Designing a Minibinder Against a DUF523 Domain Protein

The surface this binder covers is part helix and part loop, with exposed aromatic side chains lying among polar and positively charged ones. It belongs to a DUF523 domain-containing protein from Methanosarcinales. All structures and binding effects described here are computed, and none is measured.

Target sequence: MNHMKEIHVISHCFLNPAARLKGLKPLPPLDLPGNIIQLPCPEATYSGLNRWEITREQLNFPNYRRFCRKIFQPTADILQMLYQAEYTITLLGVRGSPSCGVMNTSEGFEGGRLEKKDHVHIQGMGIFFEEIIQELESRDIEFNLYEK

Starting binder, 93 residues: NAEELEKKLFGLVDELKKAKPGSEEYEYLNYMIAMYLGQAIEDYYEIVVKVMKKFKDKGVKADAAEMLKKSNIINYVSPESKKKLLDLIEENQ

In silico complex, binder last:
Amino acid sequence: MNHMKEIHVISHCFLNPAARLKGLKPLPPLDLPGNIIQLPCPEATYSGLNRWEITREQLNFPNYRRFCRKIFQPTADILQMLYQAEYTITLLGVRGSPSCGVMNTSEGFEGGRLEKKDHVHIQGMGIFFEEIIQELESRDIEFNLYEK
Amino acid sequence: NAEELEKKLFGLVDELKKAKPGSEEYEYLNYMIAMYLGQAIEDYYEIVVKVMKKFKDKGVKADAAEMLKKSNIINYVSPESKKKLLDLIEENQ
Repeated sequence: MNHMKEIHVISHCFLNPAARLKGLKPLPPLDLPGNIIQLPCPEATYSGLNRWEITREQLNFPNYRRFCRKIFQPTADILQMLYQAEYTITLLGVRGSPSCGVMNTSEGFEGGRLEKKDHVHIQGMGIFFEEIIQELESRDIEFNLYEK
Repeated sequence: NAEELEKKLFGLVDELKKAKPGSEEYEYLNYMIAMYLGQAIEDYYEIVVKVMKKFKDKGVKADAAEMLKKSNIINYVSPESKKKLLDLIEENQ
């Protein structure tokens, strides 16, 4: 009731562990009151479910950025309508994700096999969230931004 | 950048030639090559051509190209790039 004018836009894998990179710890369950929009998973869609761990640097190419922008469009469209209806929009990313990180992303290794993890998390935003933010800003849509 | 991508891809193909088919190393290398080819197909087409030629010249199977062909990446490139990619794959198999 007290959250009826709030929309939480969350990374795909918060609600669908089947799309999460194999070998990672499960994300904590979310207990968010109100309305939720689940984003598509850019990495599972682009790279597949049996993908290897990959860094932000390895995804940072024009093709992947255009892909991320394209798969966000249906969500951006409805967020524009909800924003015009005075909903507050909050985006929730995944700490350390090369695509969905907000303050922390992965960088500085050559990519990895499932059992080999020598990557570094750095201060920075994942590619998908960068494209999401650019799109929302281009539409003059305001939002809050968090990660877990 | 284009130069860094080309260097990375050529290196991965060279490593693939040394890897035993069916091994975890072979699967990893094909996955990485497929990902980089997908990144390159529209913006760095000349690199894709060079890499596909390298597969043929080295007698190395282009399993990475089949991975890319089956991926969603091919659904998100222009019709022209898709045709060019599919033609390159057929010519170099």

The binder's second helix runs across the target's Trp52, Ser47, Tyr46 and Phe61. The loop after it meets the target's Pro62 and Arg66, and the fifth helix lies against the target's Thr45, Tyr46, Phe67, Lys70 and Ile71. Each trial edits the binder and is compared with the working design, the best so far.

Problem. Is predicted binding to the target diminished in the Tyr28→Glu variant?

Solution. Yes, diminished. From the second helix, tyrosine rests on the target's Trp52, Gly112 and Arg113, whereas glutamate reaches only Trp52. A smaller, acidic side chain may be a poorer cover for these loops.

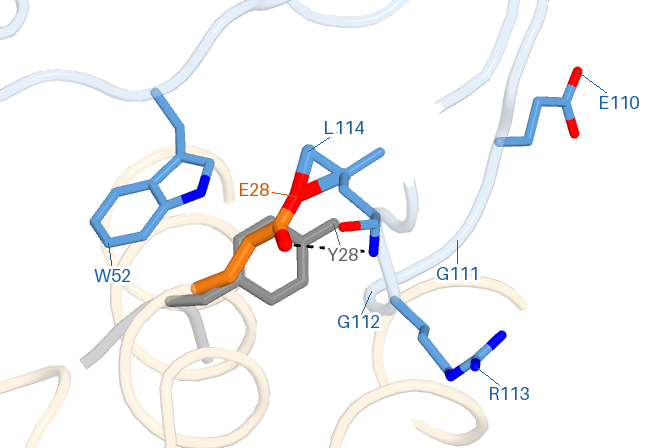
Tyr28→Glu near the target's Trp52, Gly112 and Arg113, with the old side chain gray, the new one orange and target residues blue. The close-ups each come from a single predicted structure, whose polar contacts are dashed; the text goes by what most predictions agree on, which may be fewer bonds.

Problem. What does Glu24→Gly + Tyr44→Ala do to the binder's predicted affinity?

Solution. It lowers it sharply, and no reliable complex emerges. Glu24, in the second helix, had leaned on the target's Trp52, while the loop residue Tyr44 only grazed the target's Phe61 and Pro62. Glycine can loosen a helix and alanine removes a large ring, so the binder's own structure may suffer.

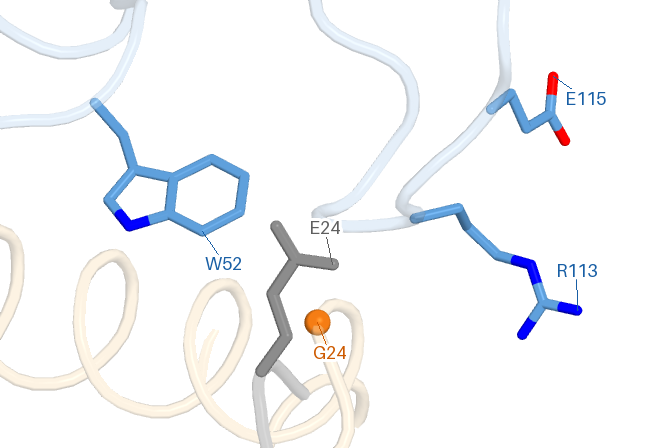
Glu24→Gly near the target's Trp52 and Arg113.

Problem. Would swapping the working design for the Glu27→Asp variant improve our hit?

Solution. No, the predicted change is lateral. Either acid only brushes the target's Trp52 from the second helix. The binder's Gly38 backbone gains a hydrogen bond to the target's Asn63, without evident benefit.

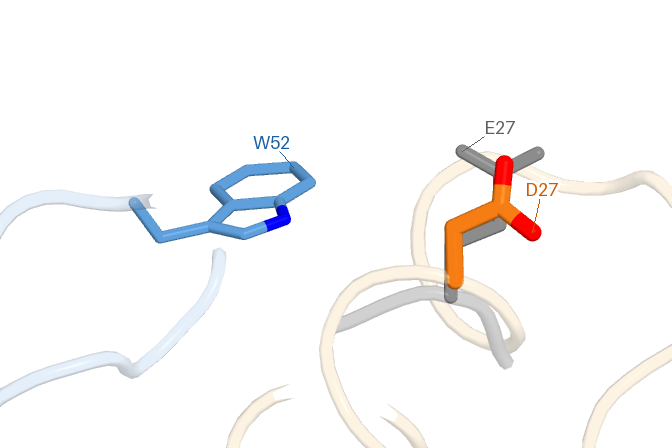
Glu27→Asp beside the target's Trp52.

Problem. Is Tyr31→Asn + Met32→Ile predicted to be harmful or helpful?

Solution. Neither, apparently. Midway along the second helix, Tyr31 covers the target's Ser47, Arg51 and Trp52, and asparagine keeps only Trp52. Position 32 hardly reaches the target's Gln58 either way. A new backbone hydrogen bond from the binder's Tyr76 to the target's Lys70 may offset the lost packing.

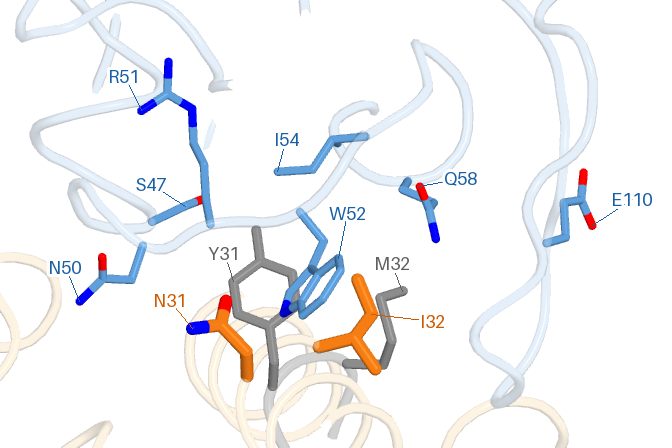
Tyr31→Asn + Met32→Ile with the target's Ser47, Arg51, Trp52 and Gln58.

Problem. Is modelled binding diminished in the Tyr36→Glu + Gln39→Glu variant?

Solution. Yes, severely, and the binder has no dependable placement. Both second-helix residues had packed against the target's Phe61, and Gln39 also hydrogen-bonded to the target's Tyr46 and Gln58 backbone. Carboxylates are costly to bury against aromatic rings and cannot donate hydrogen bonds, which plausibly explains the loss.

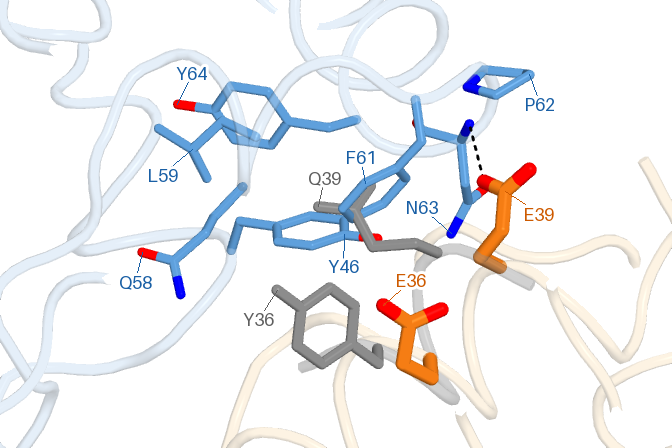
Tyr36→Glu + Gln39→Glu near the target's Tyr46, Gln58 and Phe61.

Problem. What does Asp43→Glu do to predicted affinity?

Solution. It lowers it. Both acids sit in the binder's loop, lean on the target's Pro62 and form a salt bridge with its Arg66, so the contacts do not explain the drop. Perhaps the shorter side chain fits more comfortably.

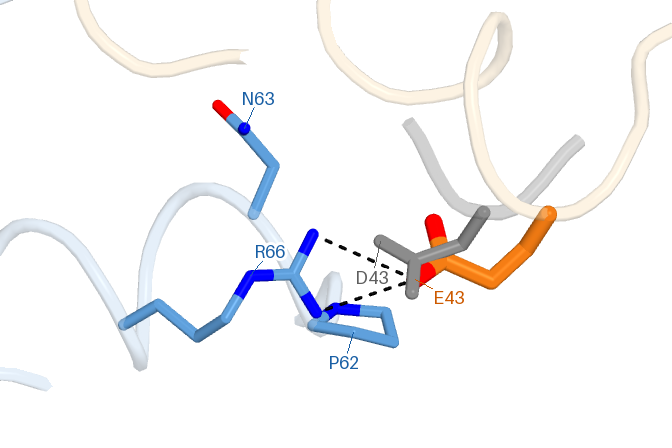
Asp43→Glu beside the target's Pro62 and Arg66.

Problem. Would adopting Ile73→Tyr improve our hit?

Solution. No, it is predicted to be a sideways move. In the fifth helix, tyrosine retains isoleucine's packing on the target's Tyr46 and also touches and hydrogen-bonds to the target's Asn63. There seems to be room for a ring, but an added hydrogen bond may only replace one made with water.

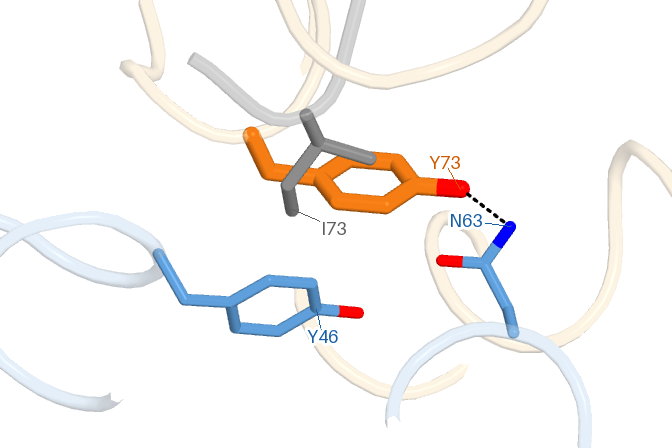
Ile73→Tyr with the target's Tyr46 and Asn63.

Problem. Is Asp43→Trp harmful or helpful?

Solution. Very harmful, the prediction suggests. Tryptophan lies against the target's Pro62 and Asn63 but gives up the salt bridge to Arg66. Although the binder's Gly38 gains a hydrogen bond to Asn63, its Tyr28 leaves the target's Arg113 and its Gln39 loses the target's Gln58 backbone. With the glutamate result, this suggests that both size and charge matter at this loop position.

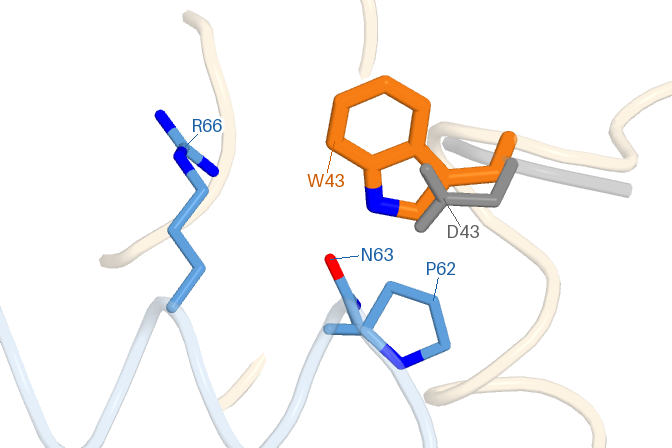
Asp43→Trp near the target's Pro62, Asn63 and Arg66.

Problem. Is predicted binding diminished in the Tyr28→Lys + Tyr31→Glu variant?

Solution. No, it is essentially undiminished. Lys28 keeps only the target's Trp52, and Glu31 trades tyrosine's partners for the target's Asn50. The binder's Met32 takes up contact with Trp52 as its Glu24 lets go. This end of the second helix seems able to rearrange, so neither tyrosine is indispensable.

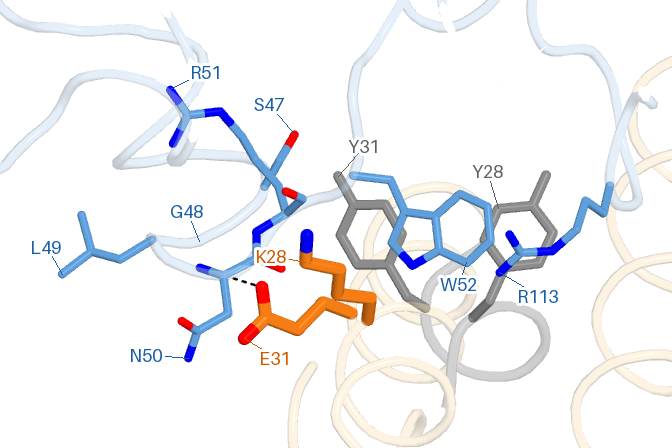
Tyr28→Lys + Tyr31→Glu near the target's Asn50, Arg51 and Trp52.

Problem. What does Tyr28→His + Ala34→Phe do to predicted affinity?

Solution. It raises it, and this variant becomes the working design. His28 touches only the target's Trp52, but Phe34 reaches the target's Ser47 from a second-helix position where alanine had no lasting contact. The binder's Met35 gains the target's Ile54, and the backbones of its Gly38 and Tyr76 bond to the target's Asn63 and Lys70, while its Gln39 loses the Gln58 backbone bond. The new ring may seat the helix better, though the edits are not tested separately.

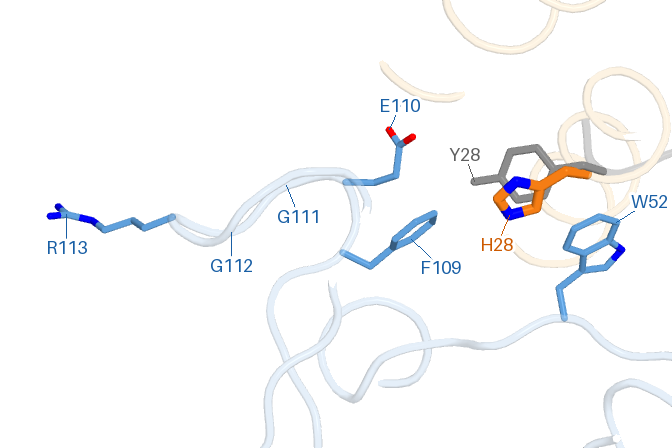
Tyr28→His near the target's Trp52, Gly112 and Arg113.

Problem. Would swapping the working design for the Asn72→Asp + Tyr76→His variant improve our hit?

Solution. No, it is a predicted setback. In the fifth helix, aspartate cannot donate asparagine's hydrogen bond to the target's Thr45 backbone. His76 bonds there instead and touches the target's Tyr46 and Phe67, but abandons Lys70 and Ile71. The binder's Phe34 also slips off the target's Ser47, and new contacts by its Glu27 and His28 apparently do not compensate.

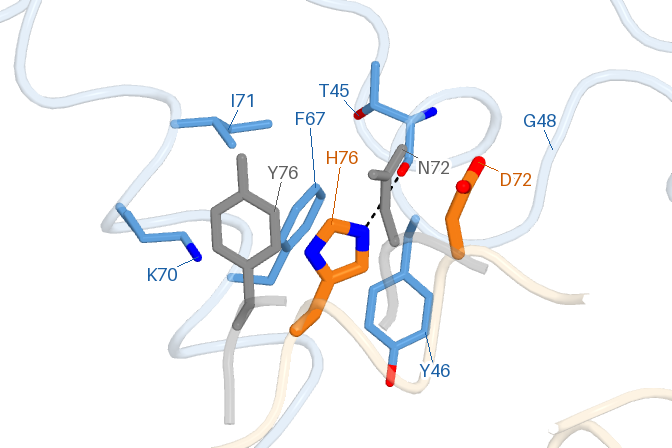
Asn72→Asp + Tyr76→His with the target's Thr45, Phe67, Lys70 and Ile71.

Problem. Is Gln39→Lys + Asp43→Thr harmful or helpful?

Solution. Strongly harmful, by prediction. Lys39 still touches the target's Phe61 but loses the hydrogen bonds to its Tyr46 and Tyr64 backbone. Thr43 holds neither Pro62 nor Arg66 of the target, and the binder's Leu5 and Tyr36 come away from Phe61. Either edit could be responsible.

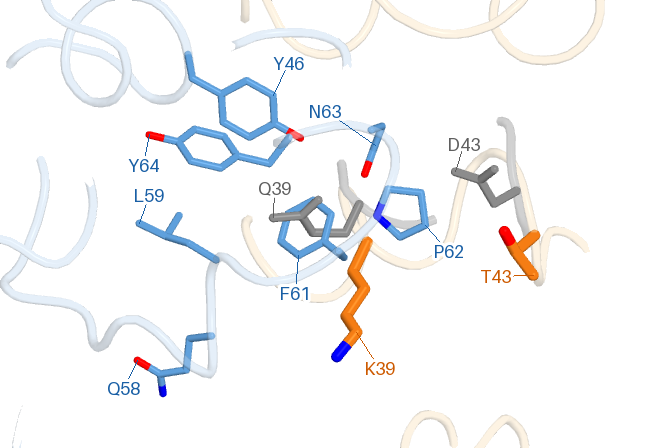
Gln39→Lys + Asp43→Thr near the target's Tyr46, Phe61, Pro62 and Tyr64.

Problem. Is computed binding diminished in the Glu27→Gln + His28→Tyr variant?

Solution. No, it is about the same. Position 27 still only skims the target's Trp52, and the restored tyrosine adds the target's Gly112. The binder's Met35 loses the target's Ile54, and its Glu42 loses the salt bridge to Arg66. This hints that Phe34 matters more than His28 to the earlier gain, though the edit at 27 clouds the comparison.

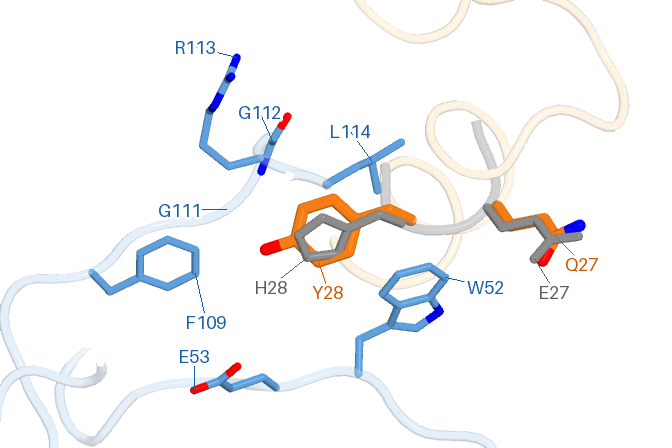
Glu27→Gln + His28→Tyr near the target's Trp52 and Gly112.

Problem. What does Glu42→Met + Ile73→Thr do to predicted affinity?

Solution. It lowers it greatly, leaving no trustworthy binding arrangement. Methionine cannot form the salt bridge that Glu42 makes from the loop to the target's Arg66, and threonine offers less nonpolar surface than Ile73 for the target's Tyr46. Since the previous trial tolerates losing that bridge, suspicion leans toward position 73, without proof.

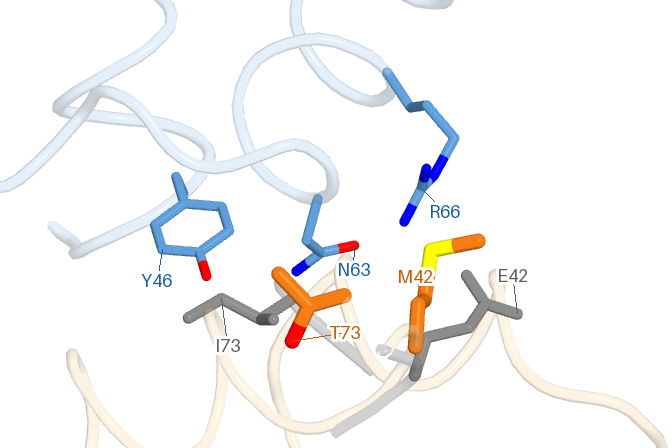
Glu42→Met + Ile73→Thr with the target's Tyr46, Asn63 and Arg66.

Problem. Would adopting Gln39→His improve our hit?

Solution. Yes, an improvement is predicted, and His39 joins the working design. Glutamine touches the target's Phe61 and bonds to its Tyr46 and Tyr64 backbone. Histidine packs among the target's Tyr46, Leu59 and Phe61, bonds to Tyr46 through both side chain and backbone, and bonds to the Gln58 backbone in place of Tyr64. A compact ring that also makes hydrogen bonds seems well suited to this partly polar, aromatic site.

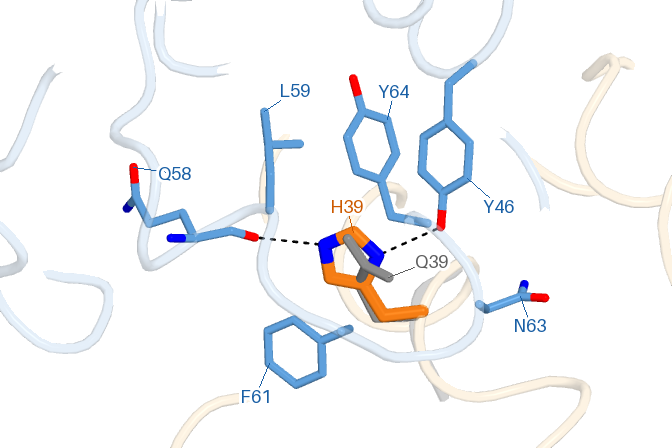
Gln39→His among the target's Tyr46, Gln58, Leu59 and Phe61.

Problem. Is Leu5→Lys + Lys8→Asp harmful or helpful?

Solution. Very harmful in the model. In the first helix, Lys5 keeps leucine's contact with the target's Phe61 and adds a hydrogen bond to the target's Asn60 backbone, while position 8 stays clear of the target. The binder's His39, however, loses the target's Leu59 and its own backbone bond to Tyr46. Despite new packing elsewhere, the changed charges may unsettle this hydrophobic region.

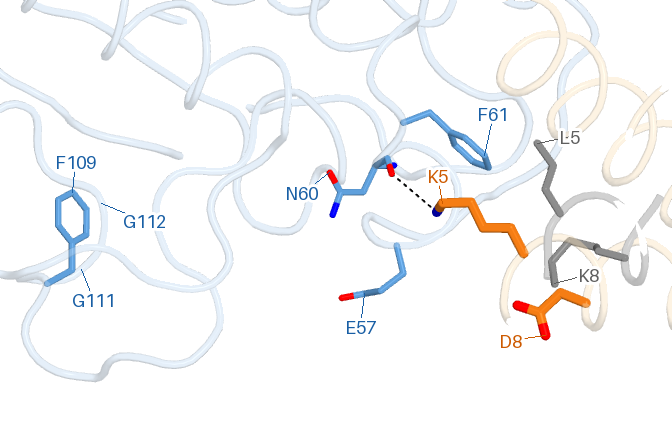
Leu5→Lys + Lys8→Asp near the target's Asn60 and Phe61.

Problem. Is predicted binding diminished in the His39→Gln + Asn72→Asp variant?

Solution. Yes, greatly. Gln39 keeps the target's Phe61 and bonds to the Tyr64 backbone, but forfeits Tyr46, Gln58 and Leu59. Asp72 again loses the bond to the target's Thr45, and the binder's Tyr31 and Phe34 leave the target's Ser47. The reversal at 39 undoes a predicted gain, and Asp72 may add to the damage.

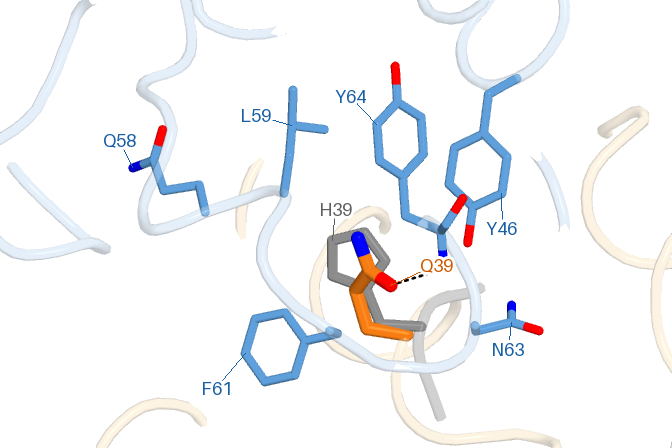
His39→Gln near the target's Tyr46, Leu59, Phe61 and Tyr64.

Problem. What does Tyr31→Trp + Glu42→Leu do to predicted affinity?

Solution. It raises it, and both edits are kept. Tryptophan preserves tyrosine's packing on the target's Ser47, Arg51, Trp52 and Ile54, and adds a hydrogen bond to the Ser47 backbone, presumably through its indole NH. Glu42 by now only grazes the target's Asn63 and Arg66, as does leucine. The binder's Tyr36 also gains a hydrogen bond to the target's Gln58, and its Asp43 and Asn72 settle against the target's Pro62 and Phe67. Trp31 is the likelier contributor, but it is not tested alone.

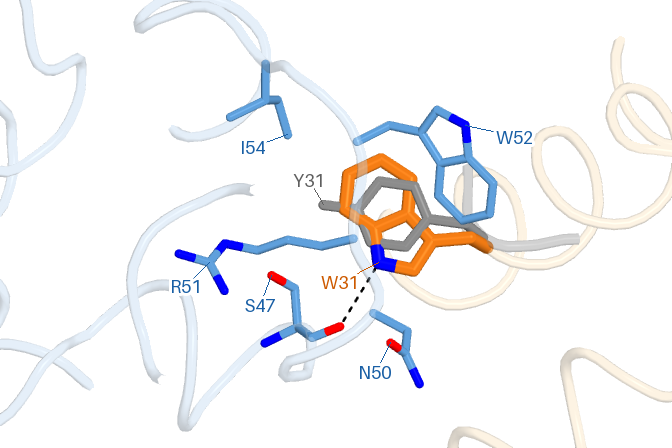
Tyr31→Trp with the target's Ser47, Arg51, Trp52 and Ile54.

This variant is the best overall, carrying Tyr28→His + Tyr31→Trp + Ala34→Phe + Gln39→His + Glu42→Leu. It is predicted to bind far better than the start, and its interface is modelled with confidence.

Final binder: NAEELEKKLFGLVDELKKAKPGSEEYEHLNWMIFMYLGHAILDYYEIVVKVMKKFKDKGVKADAAEMLKKSNIINYVSPESKKKLLDLIEENQ

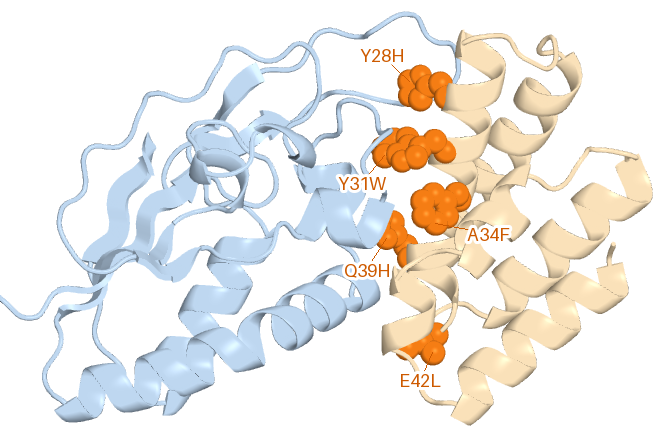
The whole final complex, with the target pale blue, the binder pale orange and side chains that differ from the start as orange spheres.

What does this target want from a binder? The predictions favor rings along the second helix. Histidine at 39, among the target's Tyr46, Leu59 and Phe61, has the clearest support. Tryptophan at 31 and phenylalanine at 34, both over the target's Ser47, are favored as members of paired edits. The predictions also favor keeping aspartate at 43 for the target's Arg66, Leu5 and Tyr36 against its Phe61, isoleucine or tyrosine at 73 against its Tyr46, and Asn72 and Tyr76 against its Thr45 and Phe67.

Position 27 appears tolerant, position 28 accepts histidine or tyrosine, and position 42 need not be acidic. The predictions argue against glutamate at 28 and larger side chains at 43. Less certainly, since the evidence comes from pairs, they argue against new charges around the target's Phe61, aspartate at 72, threonine at 73, and stripping the side chains from 24 and 44.